# Side-chain changes in an antibody Fv against a sulfur carrier protein

The target is the molybdopterin synthase sulfur carrier subunit from Flavobacteriaceae.

Target sequence: MEGLTVKAFGMIAEKLPEQEFKFPKKENTEELLASLYNEYPNLKDLDFSLAVNQQLIQQNTPLEGDEEIALLPPFSGG

Starting Fv, numbered sequentially along each chain: VH: EVQLVQSGAEVKKPGASVKVSCKASGYTFTDYYIHWVRQAPGQGLEWIGGILTQYNLTKYRQKFQGRVTMTADTSTSTVYMELSSLRSEDTAVYYCARIEFDEEDIRGNGGLDVWGQGTLVTVSS VL: DVQVTQSPSSLSASVGDRVTITCRSSQSLVDDDGNTYLSWYLHKPGKAPQLLIYEVSNRASGVPDRFSGSGSGTDFTLTISSLQPEDFATYYCMQDYSAPYTFGQGTKVEIK

Predicted starting complex, target first:
């Protein structure tokens, strides 16, 4: 089944039921974040960067629906 | 055999830039951070910054912020450190070193266990 | 920023002596899971630094038993139980608990 693969690291993973999981396709990263916050409200309290297929993103980015999504805490061990 | 092999010595003028390479072999490059550490003559070790190679996620010591850029090329298993606006006090031996990336704990695991041979950068007028 | 401070800055010793070097952190290096982020390195002129001890007390691969680390929270010790000729070097502690990561000032161990 197509869908996004979401992978979380460090303290972000501690707030999720699994470190790596499938997530429904979204049109873009803004919609993805909104859906992630809705499904996992504890993420709203965390500081993290978003990577799409191992590329850090800094603005709303279109998604095709099968990407690997990484939720990365700040480098210094957040 | 696990190795980090750095590019050769550089002599630069104040205001120039230098780009030092660090090529990894013998291990899975994306499982490790690469940190850069320097030692100026008569001084101790100074951490410059580090990079999580899989994502090019970087952090730099504040004094280098705006002057240093670290990048990773996973296709060649090579990290680069570029330092700009060089000054005489940037004369040092620059080392790269690895520390294992743990997906549960992104701070690193097991210490800086393998180091490059060092690259002397001399900044002189 | 987290600072780590070594003591002494230098010492003279003979082969066979017991050597103790201390490292103090400006704040705790312990995370929520109880892990402590302090390591020790040996550095000789003209060579790259060498990892000796990670996470306070774990010897790195190939490091002789005469090297041991101990400590907790903010106070850490490297001990060389019987100094050998190859141990004359400068030793550094390092914290990688919080960026910017920082080294101690170094302790130079010289032959008496």
């Amino acid at each position: 089944m197509e869908g996004l693969t979401v992978k979380a690291f460090g303290m972000i993973a501690e707030k999720l039921p699994e470190q790596e999981f499938k997530f429904p396709k979204k049109e873009n990263t803004e919609e993805l974040l909104a859906s992630l916050y809705n499904e996992y409200p504890n993420l709203k309290d965390l500081d993290f960067s978003l990577a799409v297929n191992q590329q850090l993103i800094q603005q709303n980015t279109p998604l095709e629906g099968d990407e690997e999504i990484a939720l990365l805490p700040p480098f210094s061990g957040g | 055999e696990v190795q980090l092999v750095q590019s050769g010595a550089e002599v630069k003028k104040p205001g120039a830039s230098v780009k030092v390479s660090c090529k990894a072999s013998g291990y899975t490059f994306t499982d490790y951070y690469i940190h850069w550490v320097r030692q100026a003559p008569g001084q101790g070790l100074e951490w410059i910054g580090g990079i999580l190679t899989q994502y090019n996620l970087t952090k730099y010591r504040q004094k280098f912020q705006g002057r240093v850029t670290m990048t990773a090329d996973t296709s060649t298993s090579t990290v680069y450190m570029e330092l700009s606006s060089l000054r005489s006090e940037d004369t040092a031996v620059y080392y790269c070193a690895r520390i294992e990336f743990d997906e549960e704990d992104i701070r690193g695991n097991g210490g800086l266990d393998v180091w490059g041979q060092g690259t002397l950068v001399t900044v002189s007028s | 920023d987290v600072q780590v401070t070594q003591s002494p800055s230098s010492l003279s010793a003979s082969v066979g002596d017991r050597v103790t070097i201390t490292c103090r952190s400006s704040q705790s290096l312990v995370d929520d899971d109880g892990n402590t982020y302090l390591s020790w390195y040996l550095h000789k002129p003209g060579k790259a630094p060498q990892l000796l001890i990670y996470e306070v007390s774990n010897r790195a691969s190939g490091v002789p038993d005469r090297f041991s680390g101990s400590g907790s929270g903010t106070d850490f010790t490297l001990t060389i139980s019987s100094l050998q000729p190859e141990d004359f070097a400068t030793y550094y502690c390092m914290q990688d608990y919080s960026a910017p990561y920082t080294f101690g000032q170094g302790t130079k161990v010289e032959i008496k």

All structures and binding outcomes here are computed predictions, not measurements.

## CDR-L3 and CDR-H2

Problem: VL Tyr97 has no lasting contact with the target. What does Y97T do?

Solution: The variant ranks about the same, so the starting design stays. Threonine only grazes target Gly77, suggesting that neither side chain contributes much.

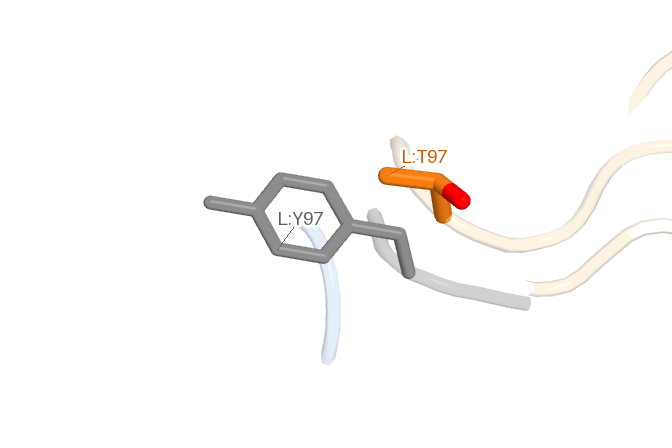
VL Y97T, with no target residue near enough to draw; close-ups show old side chains in gray, new ones in orange and target residues in blue. Only one of the repeated predictions is pictured each time, with dashes for its possible hydrogen bonds; a bond that most other predictions lack is treated as absent in the text.

Problem: VH Leu57 rests against target Leu56 and Phe75. How does L57Q fare?

Solution: It ranks better and becomes the best design so far. Glutamine keeps both contacts and adds a hydrogen bond to the backbone of target Pro73, which leucine's side chain cannot make. That bond may explain the gain, although other contacts rearrange too, with VH Tyr33 now reaching the target's tail, Ser76 to Gly78.

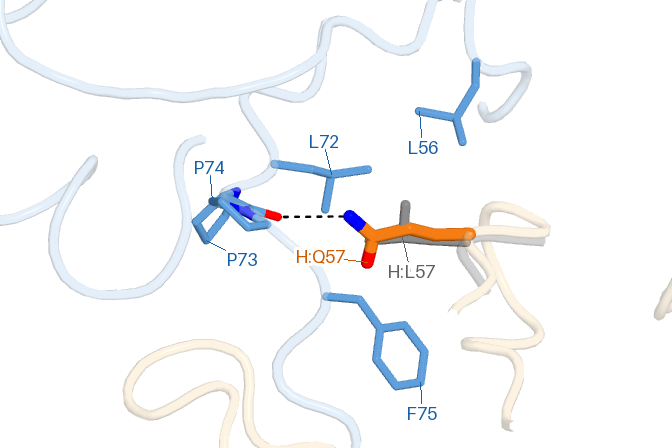
VH L57Q beside target Leu56, Pro73 and Phe75.

## CDR-H3 and the residues around the target's tail

Problem: VH Ile106 touches target Phe9, Pro73 and Ser76, and its backbone hydrogen-bonds to that serine. What follows from I106L?

Solution: This design is expected to be a stronger binder, and the change is kept. Leucine holds Phe9 and Pro73 but lets go of Ser76, while the VH Glu104 backbone gains bonds to target Gly10 and Gln19. Branching farther from the backbone may let the loop settle more comfortably.

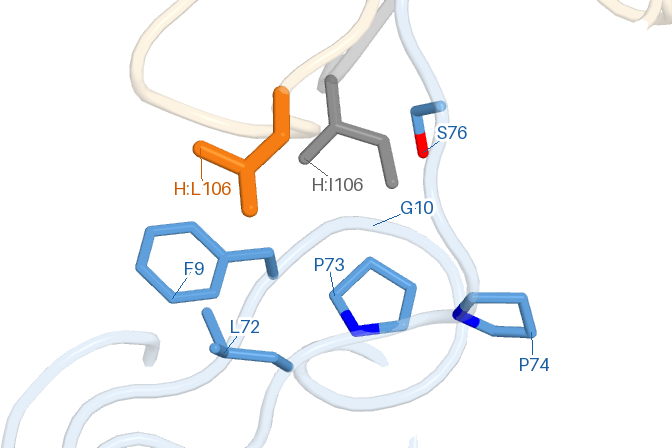
VH I106L with target Phe9, Pro73 and Ser76.

Problem: VH His35 contacts target Phe75 and Gly77, VH Leu106 covers Phe9 and Pro73, VH Arg107 skims the tail, and VL Tyr101 hydrogen-bonds to the tail's backbone. What happens with VH H35S/L106H/R107N plus VL Y101W?

Solution: The combination ranks far worse than the best design so far. VH His106, VH Asn107 and VL Trp101 all form hydrogen bonds, but VH Ser35 loses touch with the target and VH His106 leaves Phe9. The lost packing may outweigh the new bonds, though no single change can be blamed.

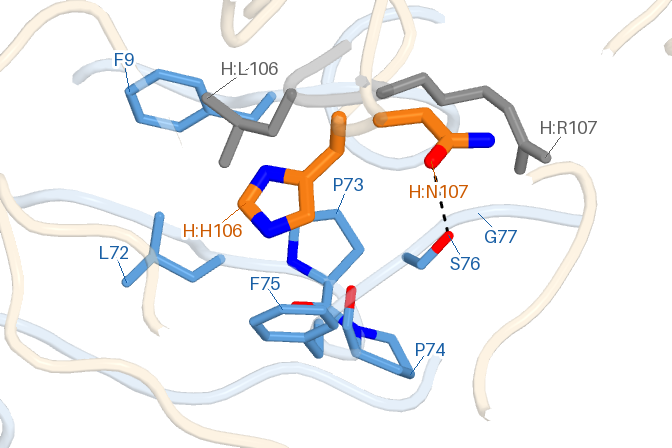
VH L106H/R107N with target Phe9 and Leu72 through Gly77.

Problem: VH Asp105 lightly brushes target Phe9, Gly10, Pro73 and Ser76. Does D105G matter?

Solution: The ranking hardly moves, and aspartate stays. Glycine makes similarly faint contacts, so this side chain probably adds little.

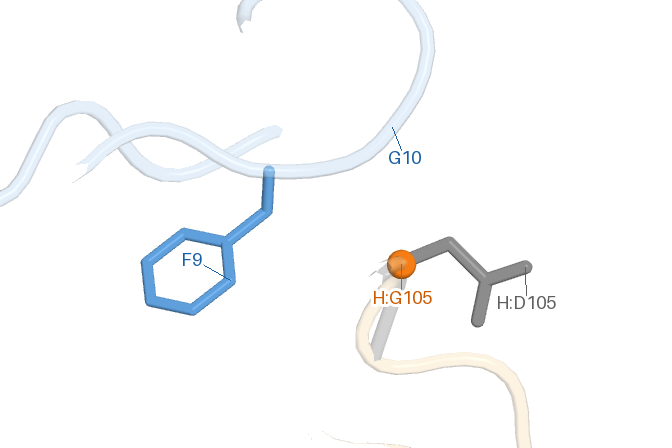
VH D105G near target Phe9 and Gly10.

Problem: VH His35 lies against target Phe75 and Gly77, hydrogen-bonding to the glycine's backbone. What is the effect of H35W?

Solution: A weaker binder is expected, so histidine remains. Tryptophan finds no stable contact, and VL Tyr37 and Tyr101 lose interactions with the tail. The larger ring probably cannot reproduce histidine's fit and bonding geometry.

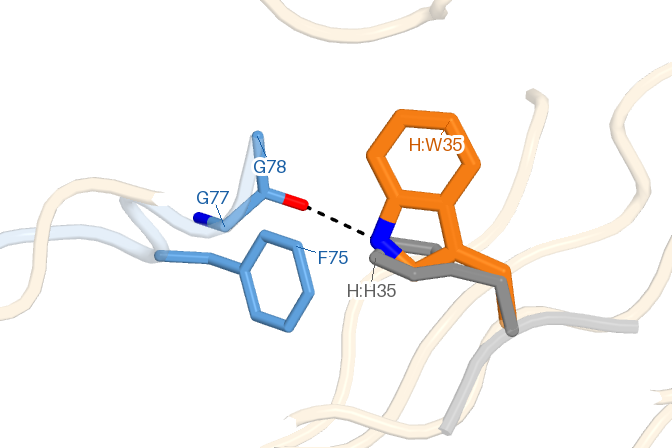
VH H35W with target Phe75, Gly77 and Gly78.

Problem: VL Asp96 sits against the target's last residue, Gly78. How does D96H compare?

Solution: It ranks far worse and is dropped. Histidine does not hold Gly78, and VH Tyr33 and His35 lose their bonds to target Gly77. A bulky ring here may disturb how the tail is seated.

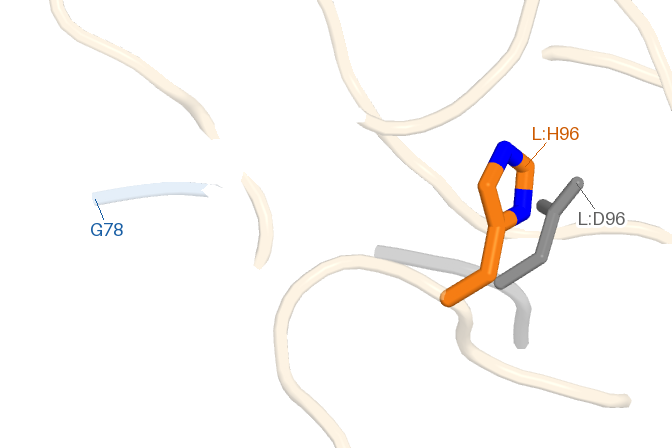
VL D96H beside target Gly78.

## CDR-H2 and its neighbors

Problem: VH Gly50 is just within reach of target Phe75. What does G50R bring?

Solution: The variant is expected to be a much weaker binder and is set aside. Its position on the target cannot be predicted reliably, so crowding of Phe75 by the long, charged arginine is only a guess.

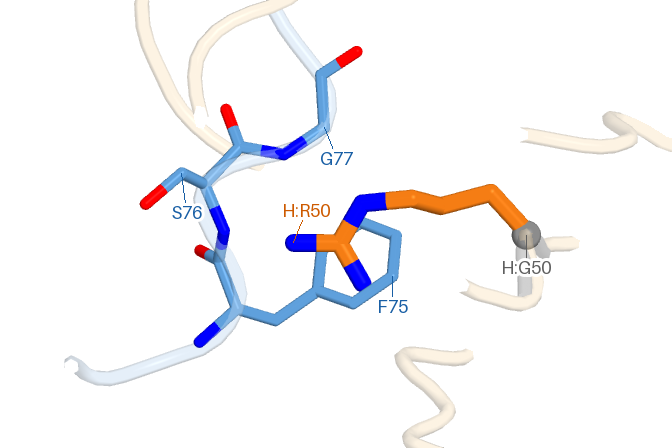
VH G50R laid onto the earlier design's pose, with target Phe75, Ser76 and Gly77.

Problem: VH Gln54 contacts target Gln54, VH Asn56 grazes target Leu56, VL Asp96 meets target Gly78, and VL Tyr101 bonds to the tail's backbone. What happens with VH Q54K/N56G plus VL D96S/Y101W?

Solution: The combination ranks better, and all four changes carry forward. VH Lys54 still meets target Gln54 but approaches the like-charged Lys7, while VH Gly56 remains peripheral. VL Ser96 releases Gly78, and VL Trp101 leans on Gly77 without tyrosine's hydrogen bonds. VH Tyr33 trades its bond to target Gly77 for one to Ser76. These contacts do not explain the gain or single out a cause.

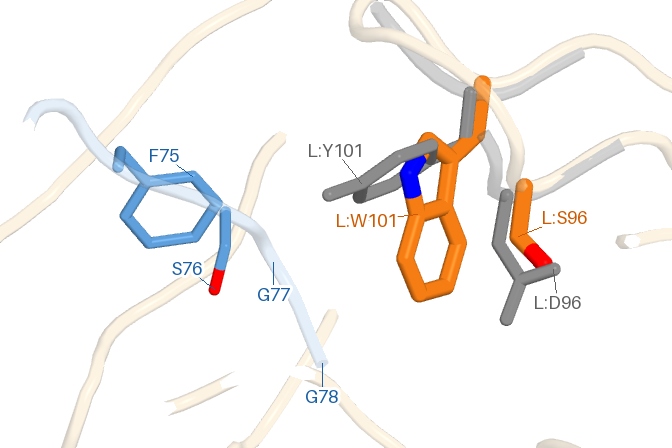
VL D96S/Y101W with target Phe75 through Gly78.

Problem: VH Leu52 makes only glancing contact with target Phe75. Where does L52F rank?

Solution: It ranks far worse than the best design so far. Phenylalanine merely brushes target Leu72 and Phe75, the binder shifts, and VH Tyr33 loses its hold on the tail. There is probably too little room for the ring in the earlier arrangement.

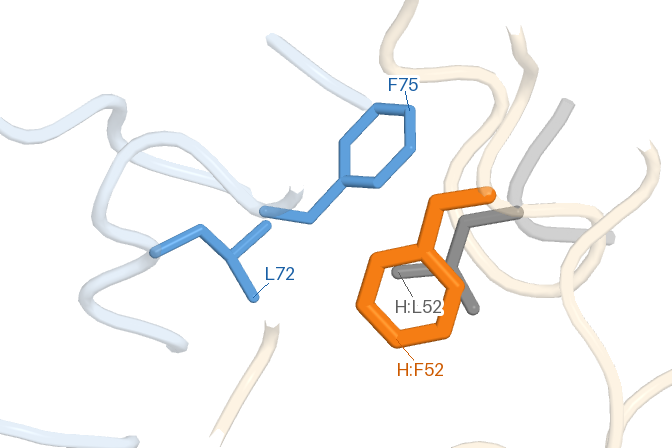
VH L52F near target Leu72 and Phe75.

Problem: VH Lys59 lies against target Phe75. What comes of K59I?

Solution: Much weaker binding is predicted, and lysine stays. Isoleucine touches target Phe75 and Ser76, but the complex rearranges and VH Tyr33 again parts from the tail. Lysine's slender, flexible chain may suit this spot better than a branched one.

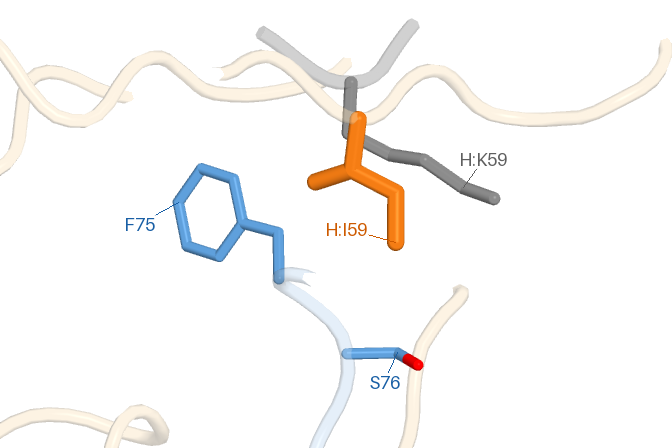
VH K59I with target Phe75 and Ser76.

## The VH loops from target Phe9 to the tail

Problem: VH Ile51 skims target Phe75, and VH Asp105 skims Phe9 and Gly10. VH Gln57 bonds to target Pro73, while VH Leu106 covers Phe9 and Pro73. How does VH I51M/Q57D/D105E/L106Y fare?

Solution: This set ranks far worse and is not kept. In a shifted complex, VH Met51 stays marginal, VH Glu105 makes no lasting contact, and VH Tyr106 extends to target Leu72. VH Asp57 keeps Phe75 but loses the Pro73 bond, plausibly because aspartate lacks glutamine's hydrogen-bond donor. The individual effects cannot be separated.

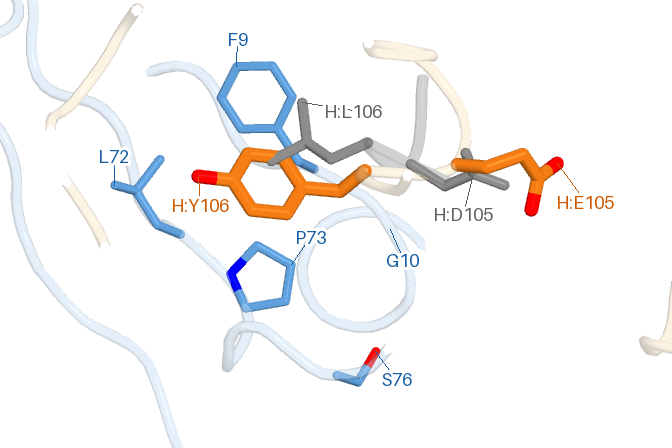
VH D105E/L106Y with target Phe9, Gly10, Leu72 and Pro73.

Problem: VH Tyr33 touches target Phe75, Gly77 and Gly78 and hydrogen-bonds to Ser76. VH Lys54 meets target Gln54, VH Arg107 grazes the tail, and VL Trp101 rests on Gly77. What does VH Y33F/K54Q/R107K plus VL W101Y do?

Solution: The result is expected to be a far weaker binder and is discarded. VH Phe33 retains only Phe75, VL Tyr101 has no firm contact, and VH His35 loses Gly77. VH Gln54 and Lys107 touch much what their predecessors did. Removing the hydroxyl of VH Tyr33 may loosen the tail, but this trial does not isolate that change.

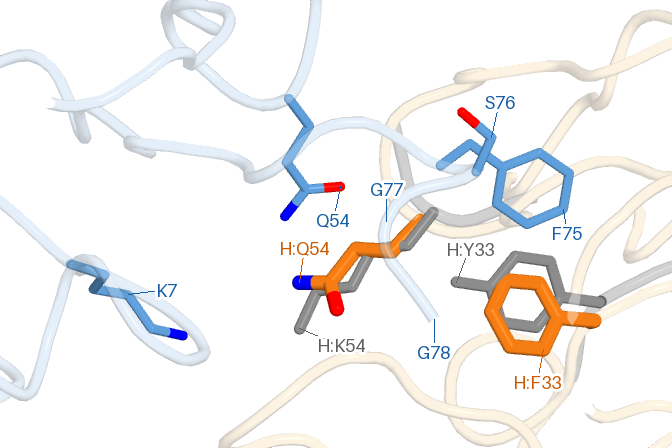
VH Y33F/K54Q with target Lys7, Gln54 and Phe75 through Gly78.

Problem: VH Leu106 sits on target Phe9 and Pro73, with its backbone bonded to Ser76. What about L106F alone?

Solution: It ranks worse, so leucine is retained. Phenylalanine adds contact with target Leu72 but gives up the Ser76 bond, and VH Tyr33 and His35 lose their bonds to the tail. The ring seems to gain its extra reach at the tail's expense.

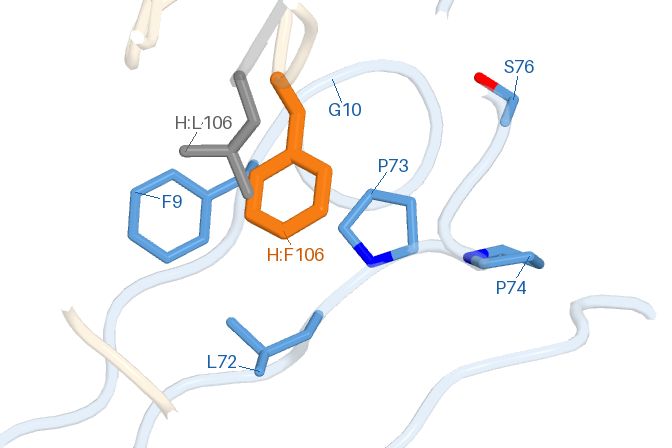
VH L106F with target Phe9, Leu72, Pro73 and Ser76.

Problem: VH Glu104 bonds through its backbone to target Gly10 and Gln19. Does E104D make a difference?

Solution: The variant is expected to be a weaker binder and is not adopted. Aspartate preserves both bonds, so local contacts do not explain the result. VH Tyr33 and Ile99 lose contact with target Gly78, which suggests an indirect effect.

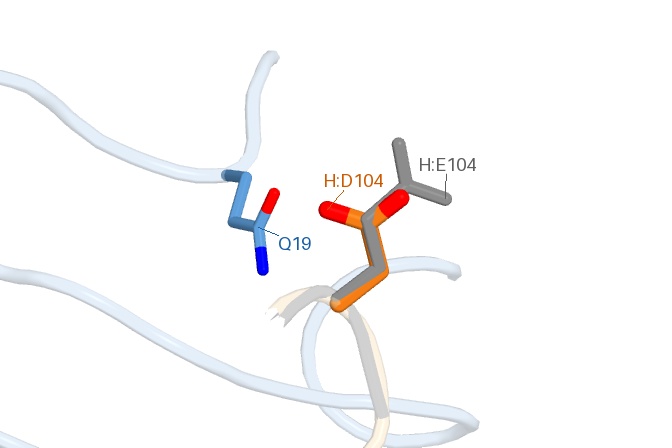
VH E104D beside target Gln19.

## The whole interface

The best design overall carries VH Q54K/N56G/L57Q/I106L and VL D96S/Y101W, and it ranks far better than the start.

Final sequence: VH: EVQLVQSGAEVKKPGASVKVSCKASGYTFTDYYIHWVRQAPGQGLEWIGGILTKYGQTKYRQKFQGRVTMTADTSTSTVYMELSSLRSEDTAVYYCARIEFDEEDLRGNGGLDVWGQGTLVTVSS VL: DVQVTQSPSSLSASVGDRVTITCRSSQSLVDDDGNTYLSWYLHKPGKAPQLLIYEVSNRASGVPDRFSGSGSGTDFTLTISSLQPEDFATYYCMQSYSAPWTFGQGTKVEIK

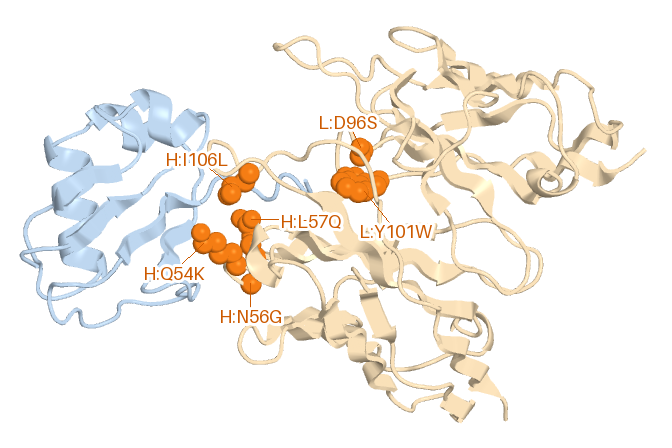
The final complex, with the target pale blue, the binder pale orange and side chains that differ from the start as orange spheres.

The predictions favor a binder that surrounds target Phe75 and holds the tail beyond it. That calls for side chains that both pack and hydrogen-bond, namely VH Tyr33, His35 and Gln57, supported by flexible VH Lys59. On the target's hydrophobic patch, they favor leucine at VH 106 over isoleucine or phenylalanine, while aromatic VH Tyr55, never varied, covers Phe9, Ala51, Ala70 and Leu72. At the polar edge, VH Glu103 forms a salt bridge with target Lys7, and glutamate is preferred to aspartate at VH 104.

The changes to avoid are mainly those adding bulk near Phe75 and the tail, at VH 35, 50 and 52 or VL 96. Even a residue with little direct contact may be leaving room that the target needs.